# Side-chain choices in a minibinder for serine–tRNA ligase

The surface our binder covers, on a serine–tRNA ligase from Pseudomonadota, has two characters. One part is an exposed strand that offers backbone hydrogen bonds, a phenylalanine and several charges. Beside it, helices form a hydrophobic patch rich in leucine and methionine. The binder, 64 residues long, meets this surface with two helices and a strand.

Here is the target: MIRQHQFEKVELVQLVAPASSYDALEALTRHAEVILQRLELHYRVVALCTTDLSFSAAKTYDLEVWLPGQQRFREISSCSNFEAFQARRIKARWRNPETGKPEFLHTLNGSGLAVGRTLVAIMENYQHATGRIRVPEPLQPYMGGMTEIA

Here is the starting design: MTDEEDREIERELWEEIDALGLGENPDLLRLQAGLRQWAVDVLRELPPAREGLEVRVRVDPDSQ

Predicted starting complex, target first:
């Protein structure tokens, strides 16, 4: 019998002035990358072409992590700029100081961490031949100092 | 990717963990919780975290 599992995701959400939203997307993507960098996981960033975008997304970066046991990259995070599509629905506006007029904000969303996918990547990249799994150094304080899992 | 697609992928990954006997390992479950909290802590401290950036945790307690 398969156990029930909690789906867990750490999300990044941002509302920004329209003129800065693409710079904000780059910064949001870098924040998601920091997670993978600190875990010392081999990853790549893929800019999605127009046909692969979700309906409301104007630009998306996917972060993919190398899974050595599976010999493939697998998507672990996705960071998107939706421009004003979602802001119009929630009426999220700001007053533009250059024009004096209200404008809709741009919204950004990113997966800072998909917990289960990242856990699998840790297990595949940190496993000894004996089957023990090393705890990545930044996580050890959250494990009471434990350095390995049997 | 939709929430439903994310759930399906997550379920497949956890099935692999369970097949390896690791799904009942209390230290693996502790690692999962530690990873979540560590990621939240890191993301909240990164600049420019104060300019309207919100860090949310989504948990679906009744995943299939």
């Amino acid at each position: 019998m398969i156990r029930q599992h909690q789906f867990e995701k750490v999300e990044l959400v941002q509302l920004v002035a329209p003129a800065s939203s693409y710079d904000a997307l780059e910064a949001l993507t870098r924040h998601a990358e920091v997670i993978l960098q600190r875990l010392e996981l081999h990853y790549r960033v893929v800019a999605l072409c127009t046909t692969d975008l979700s309906f409301s997304a104007a630009k998306t970066y996917d972060l993919e992590v190398w899974l050595p046991g599976q010999q493939r990259f697998r998507e672990i995070s996705s960071c998107s700029n939706f421009e004003a599509f979602q802001a119009r629905r929630i009426k999220a506006r700001w007053r533009n100081p250059e024009t004096g007029k209200p404008e809709f904000l741009h919204t950004l969303n990113g997966s800072g961490l998909a917990v289960g996918r990242t856990l699998v990547a840790i297990m595949e990249n940190y496993q000894h031949a004996t089957g023990r799994i090393r705890v990545p150094e930044p996580l050890q304080p959250y494990m009471g100092g434990m350095t390995e899992i049997a | 990717m939709t929430d439903e697609e994310d759930r399906e992928i997550e379920r497949e990954l956890w099935e692999e963990i369970d097949a390896l006997g690791l799904g009942e390992n209390p230290d693996l479950l502790r690692l999962q919780a530690g990873l979540r909290q560590w990621a939240v802590d890191v993301l909240r401290e990164l600049p420019p975290a104060r300019e309207g950036l919100e860090v949310r945790v989504r948990v679906d307690p009744d995943s299939q």

All the structures and binding effects we discuss are predicted by computer, and none is measured. Replacements are always in the binder, and each variant is built on, and compared with, the best design so far.

1. We begin with glutamine 32 to leucine, leucine 46 to glutamine, proline 48 to glutamine and arginine 56 to lysine. In the second helix, Gln32 rests on target Leu119, and Leu46 on target His31 and Val34. The set is predicted to be harmless but no help, so we keep the starting design. Leu32 adds target Val115, and both new glutamines hydrogen-bond to target His31, perhaps only offsetting contacts lost elsewhere.

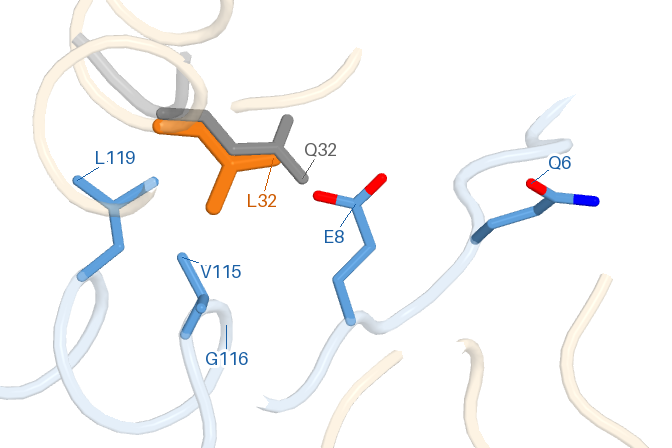
Glutamine 32 to leucine near target Val115 and Leu119, with the old side chain gray, the new one orange and target residues blue. Dashes in these pictures mark polar contacts in a single prediction; the text follows the consensus of the predictions, so the two can differ.

2. Next come glutamate 12 to methionine, aspartate 18 to asparagine, glutamate 24 to aspartate and leucine 31 to glutamate. Leu31 lies among target Leu119, Leu139, Met143 and Ile149. The predicted effect is neutral. Glu31 keeps those neighbours, while Asn18 gives up a hydrogen bond to target His5. The contacts don't explain why a charge is tolerated in such oily surroundings.

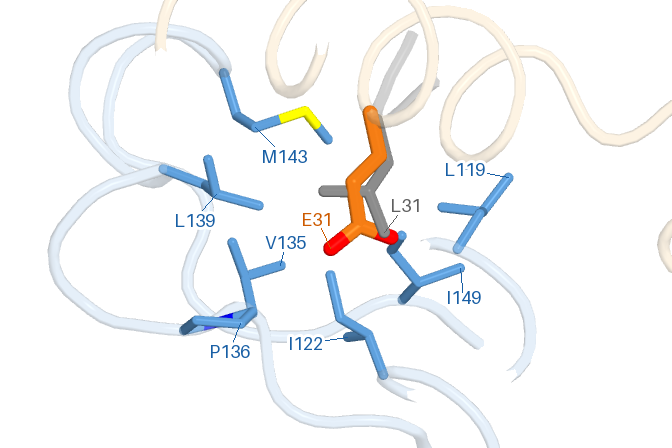
Leucine 31 to glutamate, among target Leu119, Leu139, Met143 and Ile149.

3. Take methionine 1 to asparagine, asparagine 25 to tyrosine, glutamine 37 to proline and tryptophan 38 to isoleucine. Gln37 touches target Tyr142, and Trp38 spans target Ile35, Arg38, Leu39, Pro138, Leu139 and Tyr142. This variant is predicted to be very harmful. It cannot be placed reliably on the target, so we have no new contacts to read. Proline may break the second helix, and isoleucine probably cannot fill the tryptophan's space.

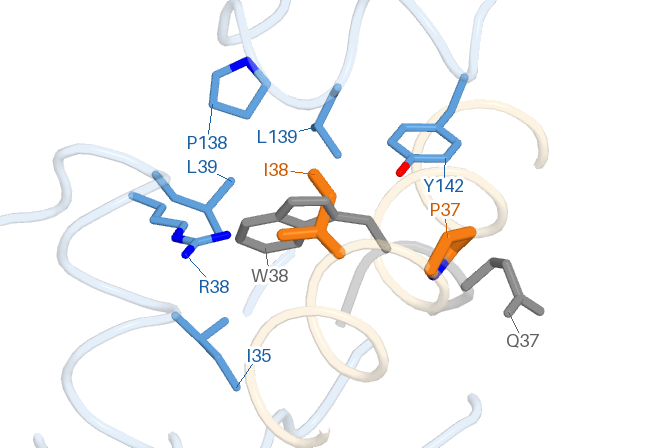
Tryptophan 38 to isoleucine and glutamine 37 to proline, by target Ile35, Leu139 and Tyr142.

4. Now consider methionine 1 to valine, leucine 35 to serine, valine 55 to tyrosine and serine 63 to asparagine. Leu35 nestles against target Leu113, Thr118, Ile122 and Leu139. Predicted stability hardly moves. Ser35 retains only the last of these, but Tyr55 gains a hydrogen bond to target His31, which may compensate.

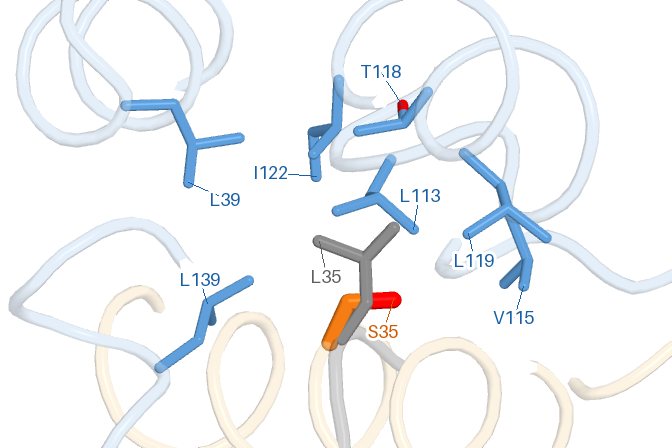
Leucine 35 to serine, facing target Leu113, Thr118, Ile122 and Leu139.

5. This variant combines aspartate 41 to leucine, leucine 46 to histidine and aspartate 60 to glycine. Asp41 hydrogen-bonds to target Tyr142, Leu46 touches target His31, and Asp60 pairs with target Phe7. The replacements are predicted to be harmless. Leu41 and His46 merely graze the target, suggesting that those contacts are dispensable, and Gly60 keeps the backbone pairing, which needs no side chain.

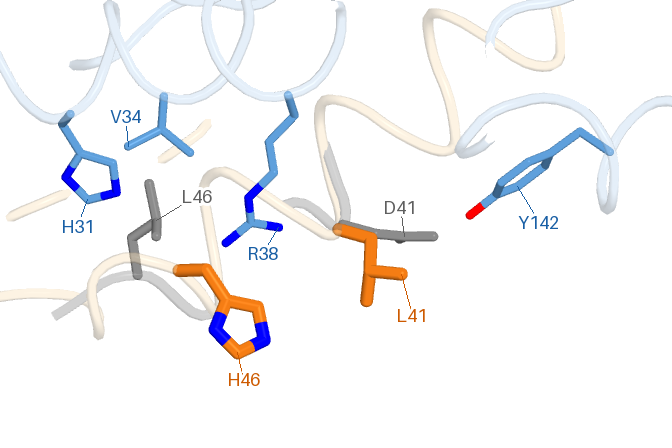
Leucine 46 to histidine and aspartate 41 to leucine, with target His31, Val34 and Tyr142.

6. Here we have arginine 30 to threonine, glutamate 51 to glutamine, leucine 53 to glutamate and glutamate 54 to aspartate. On the binder's strand, Leu53 touches target Leu12 and Gln14, and Glu54 pairs with target Val13. The complex is predicted to be about as stable as before. Glu53 hydrogen-bonds to target His31 and Asp54 preserves the backbone pairing, which probably keeps the strand seated.

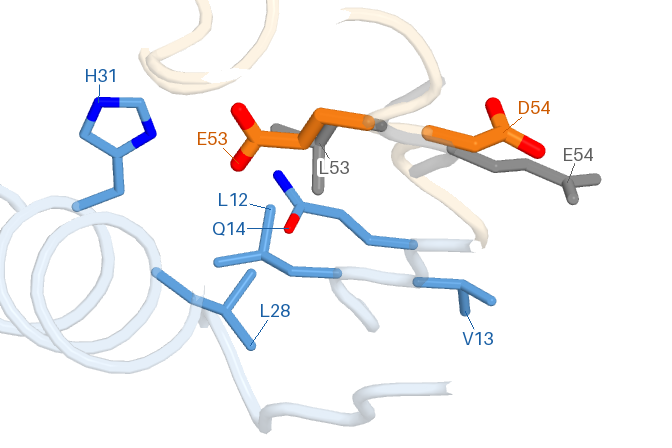
Leucine 53 to glutamate and glutamate 54 to aspartate, along target Leu12, Val13 and Gln14.

7. We turn to isoleucine 9 to tyrosine, glutamate 24 to tyrosine, glutamine 32 to tyrosine and leucine 43 to valine. Ile9 leans on target Arg117, Gln32 on target Leu119, and Leu43 on a group including target Leu12 and Ile35. Together they are predicted to be neutral. Tyr32 packs more widely and hydrogen-bonds to target Glu8, while Tyr9 and Val43 shed contacts, so gains and losses may cancel.

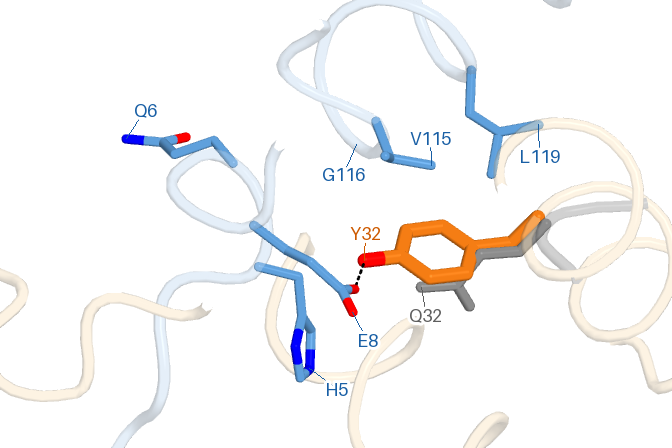
Glutamine 32 to tyrosine, beside target Glu8, Val115 and Leu119.

8. What about aspartate 6 to tryptophan, isoleucine 9 to aspartate and aspartate 60 to leucine? In the first helix, Asp6 forms salt bridges with target Lys9 and Arg117. The combination is predicted to be harmless, without benefit. Trp6 hardly reaches the target, but Asp9 takes over the bridge to the arginine, plausibly covering the loss.

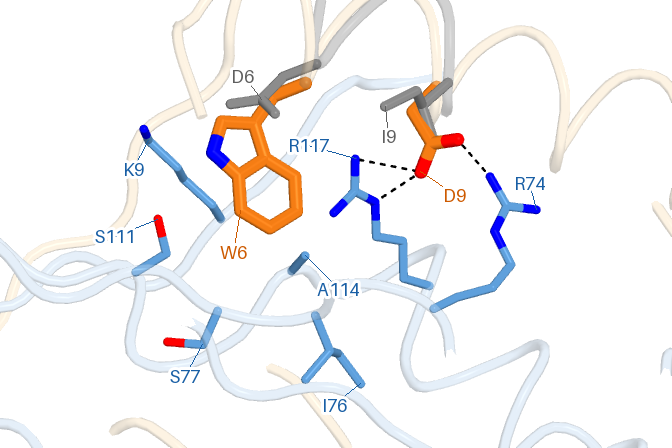
Aspartate 6 to tryptophan and isoleucine 9 to aspartate, near target Lys9 and Arg117.

9. The next set is tryptophan 14 to leucine, glutamate 24 to arginine, arginine 30 to phenylalanine and aspartate 60 to tyrosine. Trp14 touches target His5 and Leu119, and Arg30 hydrogen-bonds to the backbone of target Met143. This is predicted neither to stabilize nor to destabilize the complex. Leu14 shifts to target Phe7 and Phe30 still lies against the methionine, so simple packing may suffice.

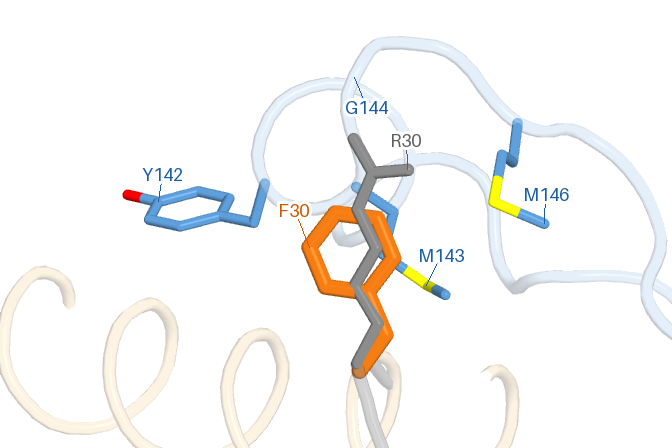
Arginine 30 to phenylalanine, next to target Tyr142 and Met143.

10. Now take leucine 13 to alanine, glutamine 32 to arginine and serine 63 to proline. Leu13 touches target Arg117 and Val120, Gln32 touches target Leu119, and Ser63 bonds to the backbone of target Phe7. The variant is predicted to stabilize the complex greatly, and becomes the best design so far. Arg32 makes a salt bridge with target Glu8 and a hydrogen bond to the backbone of target Gln6, while Pro63 meets target Arg3. Ala13 sits against target Gly116, and its small size may let the first helix settle closer, since binder Glu10 and Glu12 now engage target Arg117. We cannot apportion the credit.

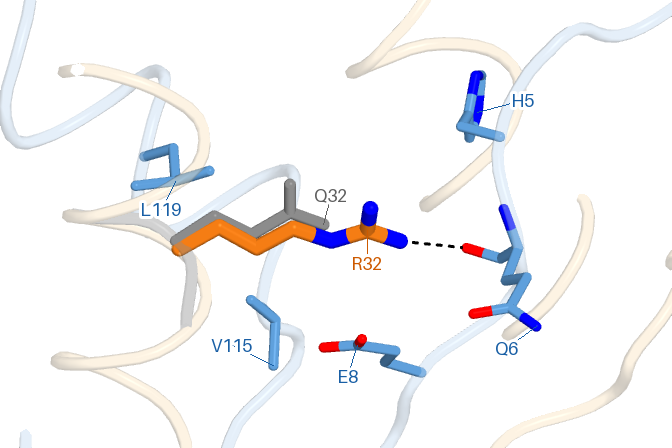
Glutamine 32 to arginine, with target Gln6, Glu8 and Leu119.

11. On that background come tryptophan 14 to histidine, arginine 32 to tyrosine, leucine 35 to methionine and glutamine 37 to isoleucine. Trp14, Arg32 and Leu35 all touch target Leu119, and Arg32 bridges to target Glu8. The predicted harm is large. His14 moves to target Phe7, Met35 stays on the hydrophobic patch, and Tyr32 packs well but has no charge. Tyrosine was tolerated in place of glutamine, so losing the arginine is a plausible cause.

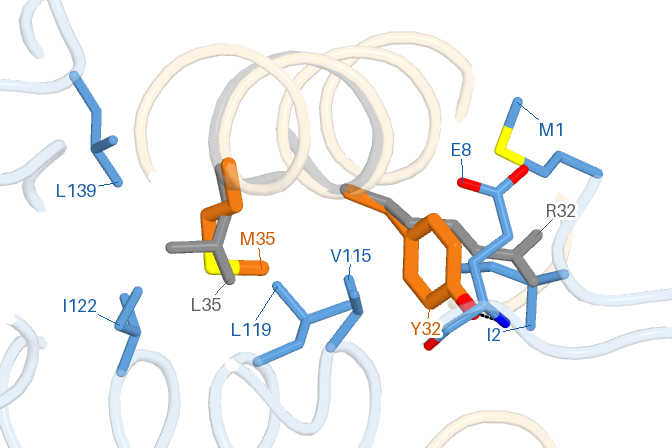
Leucine 35 to methionine and arginine 32 to tyrosine, by target Glu8, Leu119 and Leu139.

12. Consider alanine 13 to glutamine, leucine 28 to alanine, arginine 32 to lysine and leucine 46 to lysine. Ala13 adjoins target Gly116 and Arg117, Leu28 covers target Met123 and Ile149, and Arg32 holds target Gln6 and Glu8. These are predicted to destabilize the complex severely. Lys32 lies on target Val115 and Leu119 without either polar link, so positive charge alone seems insufficient. Thinner packing at Ala28 and extra bulk at Gln13 may also contribute.

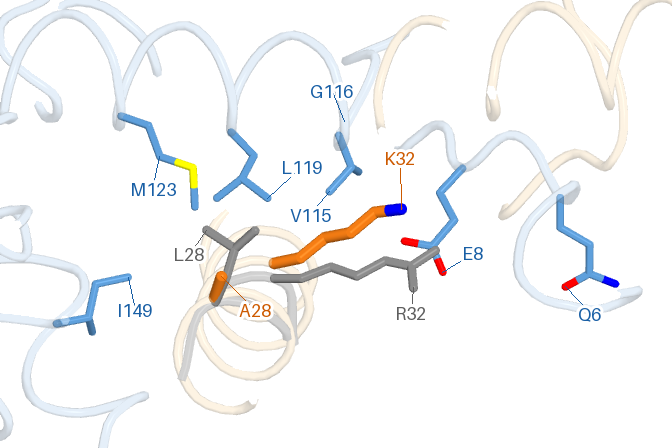
Arginine 32 to lysine and leucine 28 to alanine, with target Glu8, Leu119 and Met123.

13. Next are aspartate 6 to glutamate, leucine 20 to arginine, proline 47 to alanine and aspartate 60 to histidine. Asp6 bridges to target Lys9, while Leu20 only brushes target Met123. The set is predicted to be helpful, and all four replacements carry forward. Glu6 keeps the bridge and adds a hydrogen bond to target Ser111, and Arg20 settles on the methionine. Longer reach at either position could explain the gain.

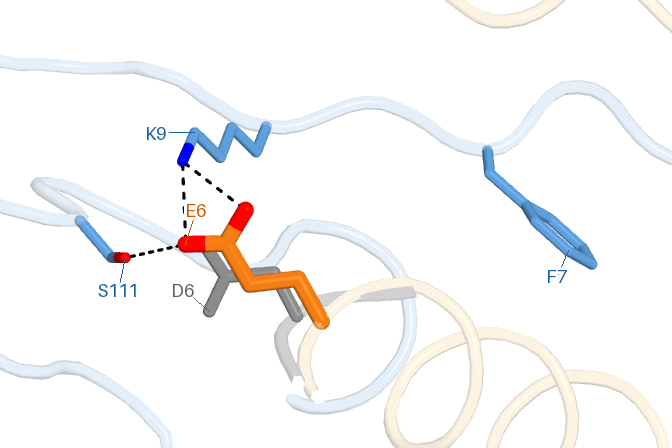
Aspartate 6 to glutamate, near target Phe7, Lys9 and Ser111.

14. We move to glutamate 10 to valine, tryptophan 38 to valine, leucine 53 to aspartate and glutamate 54 to tyrosine. Glu10 hydrogen-bonds to the backbone of target Gly116 and Arg117, and Trp38 fills the site between target Ile35 and Tyr142. Strong destabilization is predicted. Val10 cannot make those bonds, and Val38 reaches only target Leu139 and Tyr142. Either loss could be responsible.

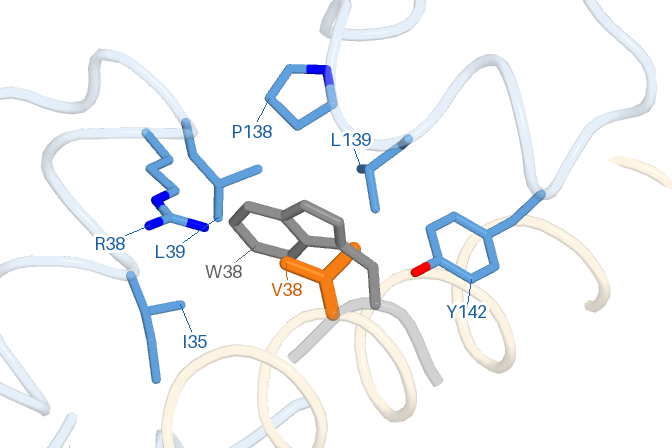
Tryptophan 38 to valine, among target Ile35, Leu39, Leu139 and Tyr142.

15. Here are isoleucine 9 to phenylalanine, leucine 22 to aspartate and aspartate 62 to histidine. Ile9 touches target Glu75 and Arg117, Leu22 reaches from a loop to target Met123, and Asp62 skims the surface. This variant is predicted to be very harmful. His62 gains target Ile2 and Phe7, but Asp22 lets go, and binder Glu10 loses its bond to target Arg117. The new packing apparently cannot repay those losses.

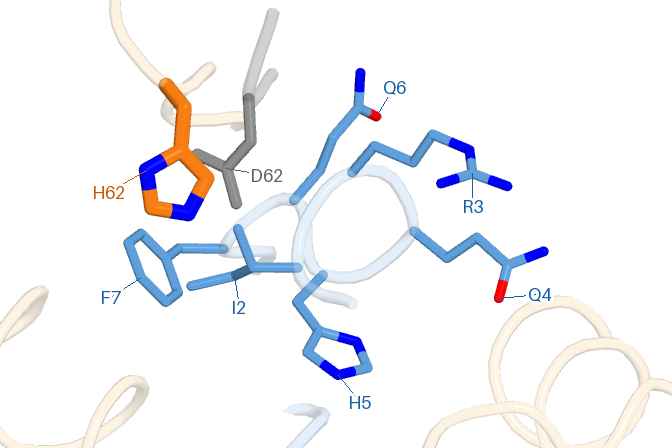
Aspartate 62 to histidine, beside target Ile2, His5 and Phe7.

16. Now come glutamate 6 to phenylalanine, leucine 53 to serine, glutamate 54 to tryptophan and histidine 60 to glutamate. Glu6 engages target Lys9 and Ser111, Leu53 touches target Gln14, and Glu54 pairs with target Val13. They are predicted to stabilize the complex, giving a new best design so far. Phe6 lies across target Phe7, Glu8 and Lys9, Ser53 hydrogen-bonds to target Gln14, and Trp54 covers target Val13 and Leu15. Broader packing along the target's strand probably outweighs the lost salt bridge.

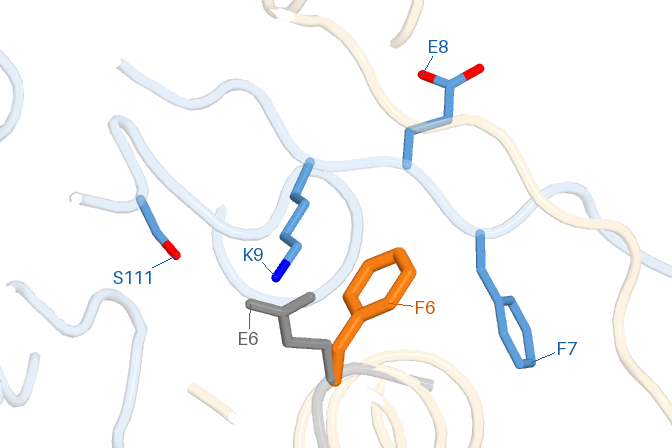
Glutamate 6 to phenylalanine, along target Phe7, Glu8 and Lys9.

17. Take isoleucine 9 to tyrosine, leucine 31 to proline, valine 40 to proline and arginine 58 to leucine. Leu31 sits on target Leu119, Leu139 and Met143, and Val40 on target Val10. The complex is predicted to be much less stable. Both prolines still touch the target, and position 31 earlier tolerated glutamate, so the likely trouble is in the backbone: proline lacks the amide hydrogen that a helix relies on.

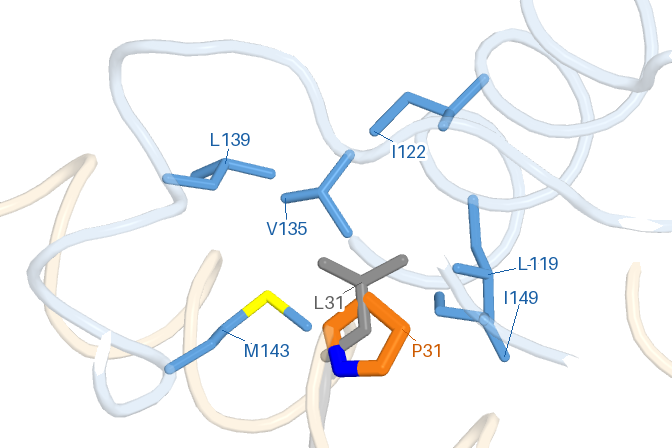
Leucine 31 to proline, facing target Leu119, Leu139 and Met143.

18. Consider alanine 13 to methionine, aspartate 62 to tryptophan and glutamine 64 to leucine. Ala13 contacts target Gly116 and Arg117, Asp62 pairs with the backbone of target His5, and Gln64 has no lasting partner. The set is predicted to be harmful. Trp62 keeps the pairing and Met13 reaches target Leu119 and Val120, but binder Phe6 and Ile9 lose some packing. Bulk at position 13 may be displacing the first helix.

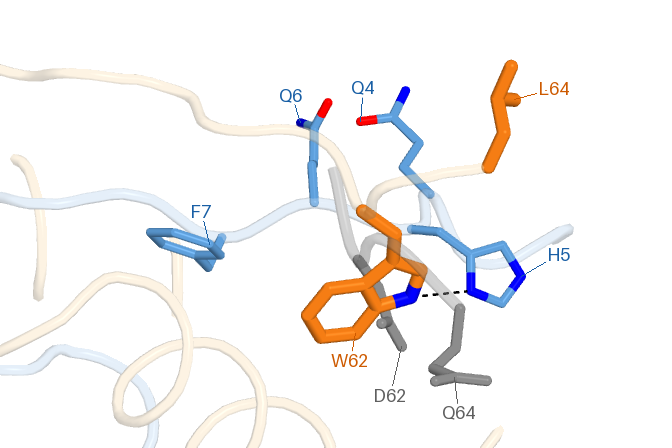
Aspartate 62 to tryptophan and glutamine 64 to leucine, near target His5 and Phe7.

The best design overall is variant 16, which builds on variants 10 and 13 and is predicted to form a far more stable complex than the start.

Its sequence is: MTDEEFREIEREAWEEIDARGLGENPDLLRLRAGLRQWAVDVLRELAPAREGSWVRVRVEPDPQ

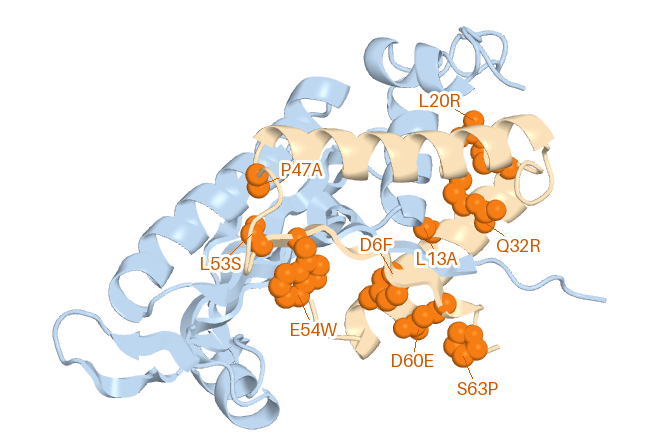
The whole final complex, with the target pale blue, the binder pale orange and side chains that differ from the start as orange spheres.

So what does this target want? Because the replacements come in groups, each preference is an inference. In the binder's first helix, the predictions favor a small residue at 13, glutamate at 10 to bond with the target's backbone, and phenylalanine at 6 against its strand. In the second, they favor tryptophan at 38 and arginine at 32 beside target Glu8, although that salt bridge gives way to packing in the final model.

Along the binder's strand, the predictions favor intact backbone pairing, with room for tryptophan at 54 and wide latitude at 60. They disfavor prolines within the second helix, smaller side chains at 38 and larger ones at 13, and, less certainly, giving up hydrophobic Leu22 or putting a bulky ring at 62.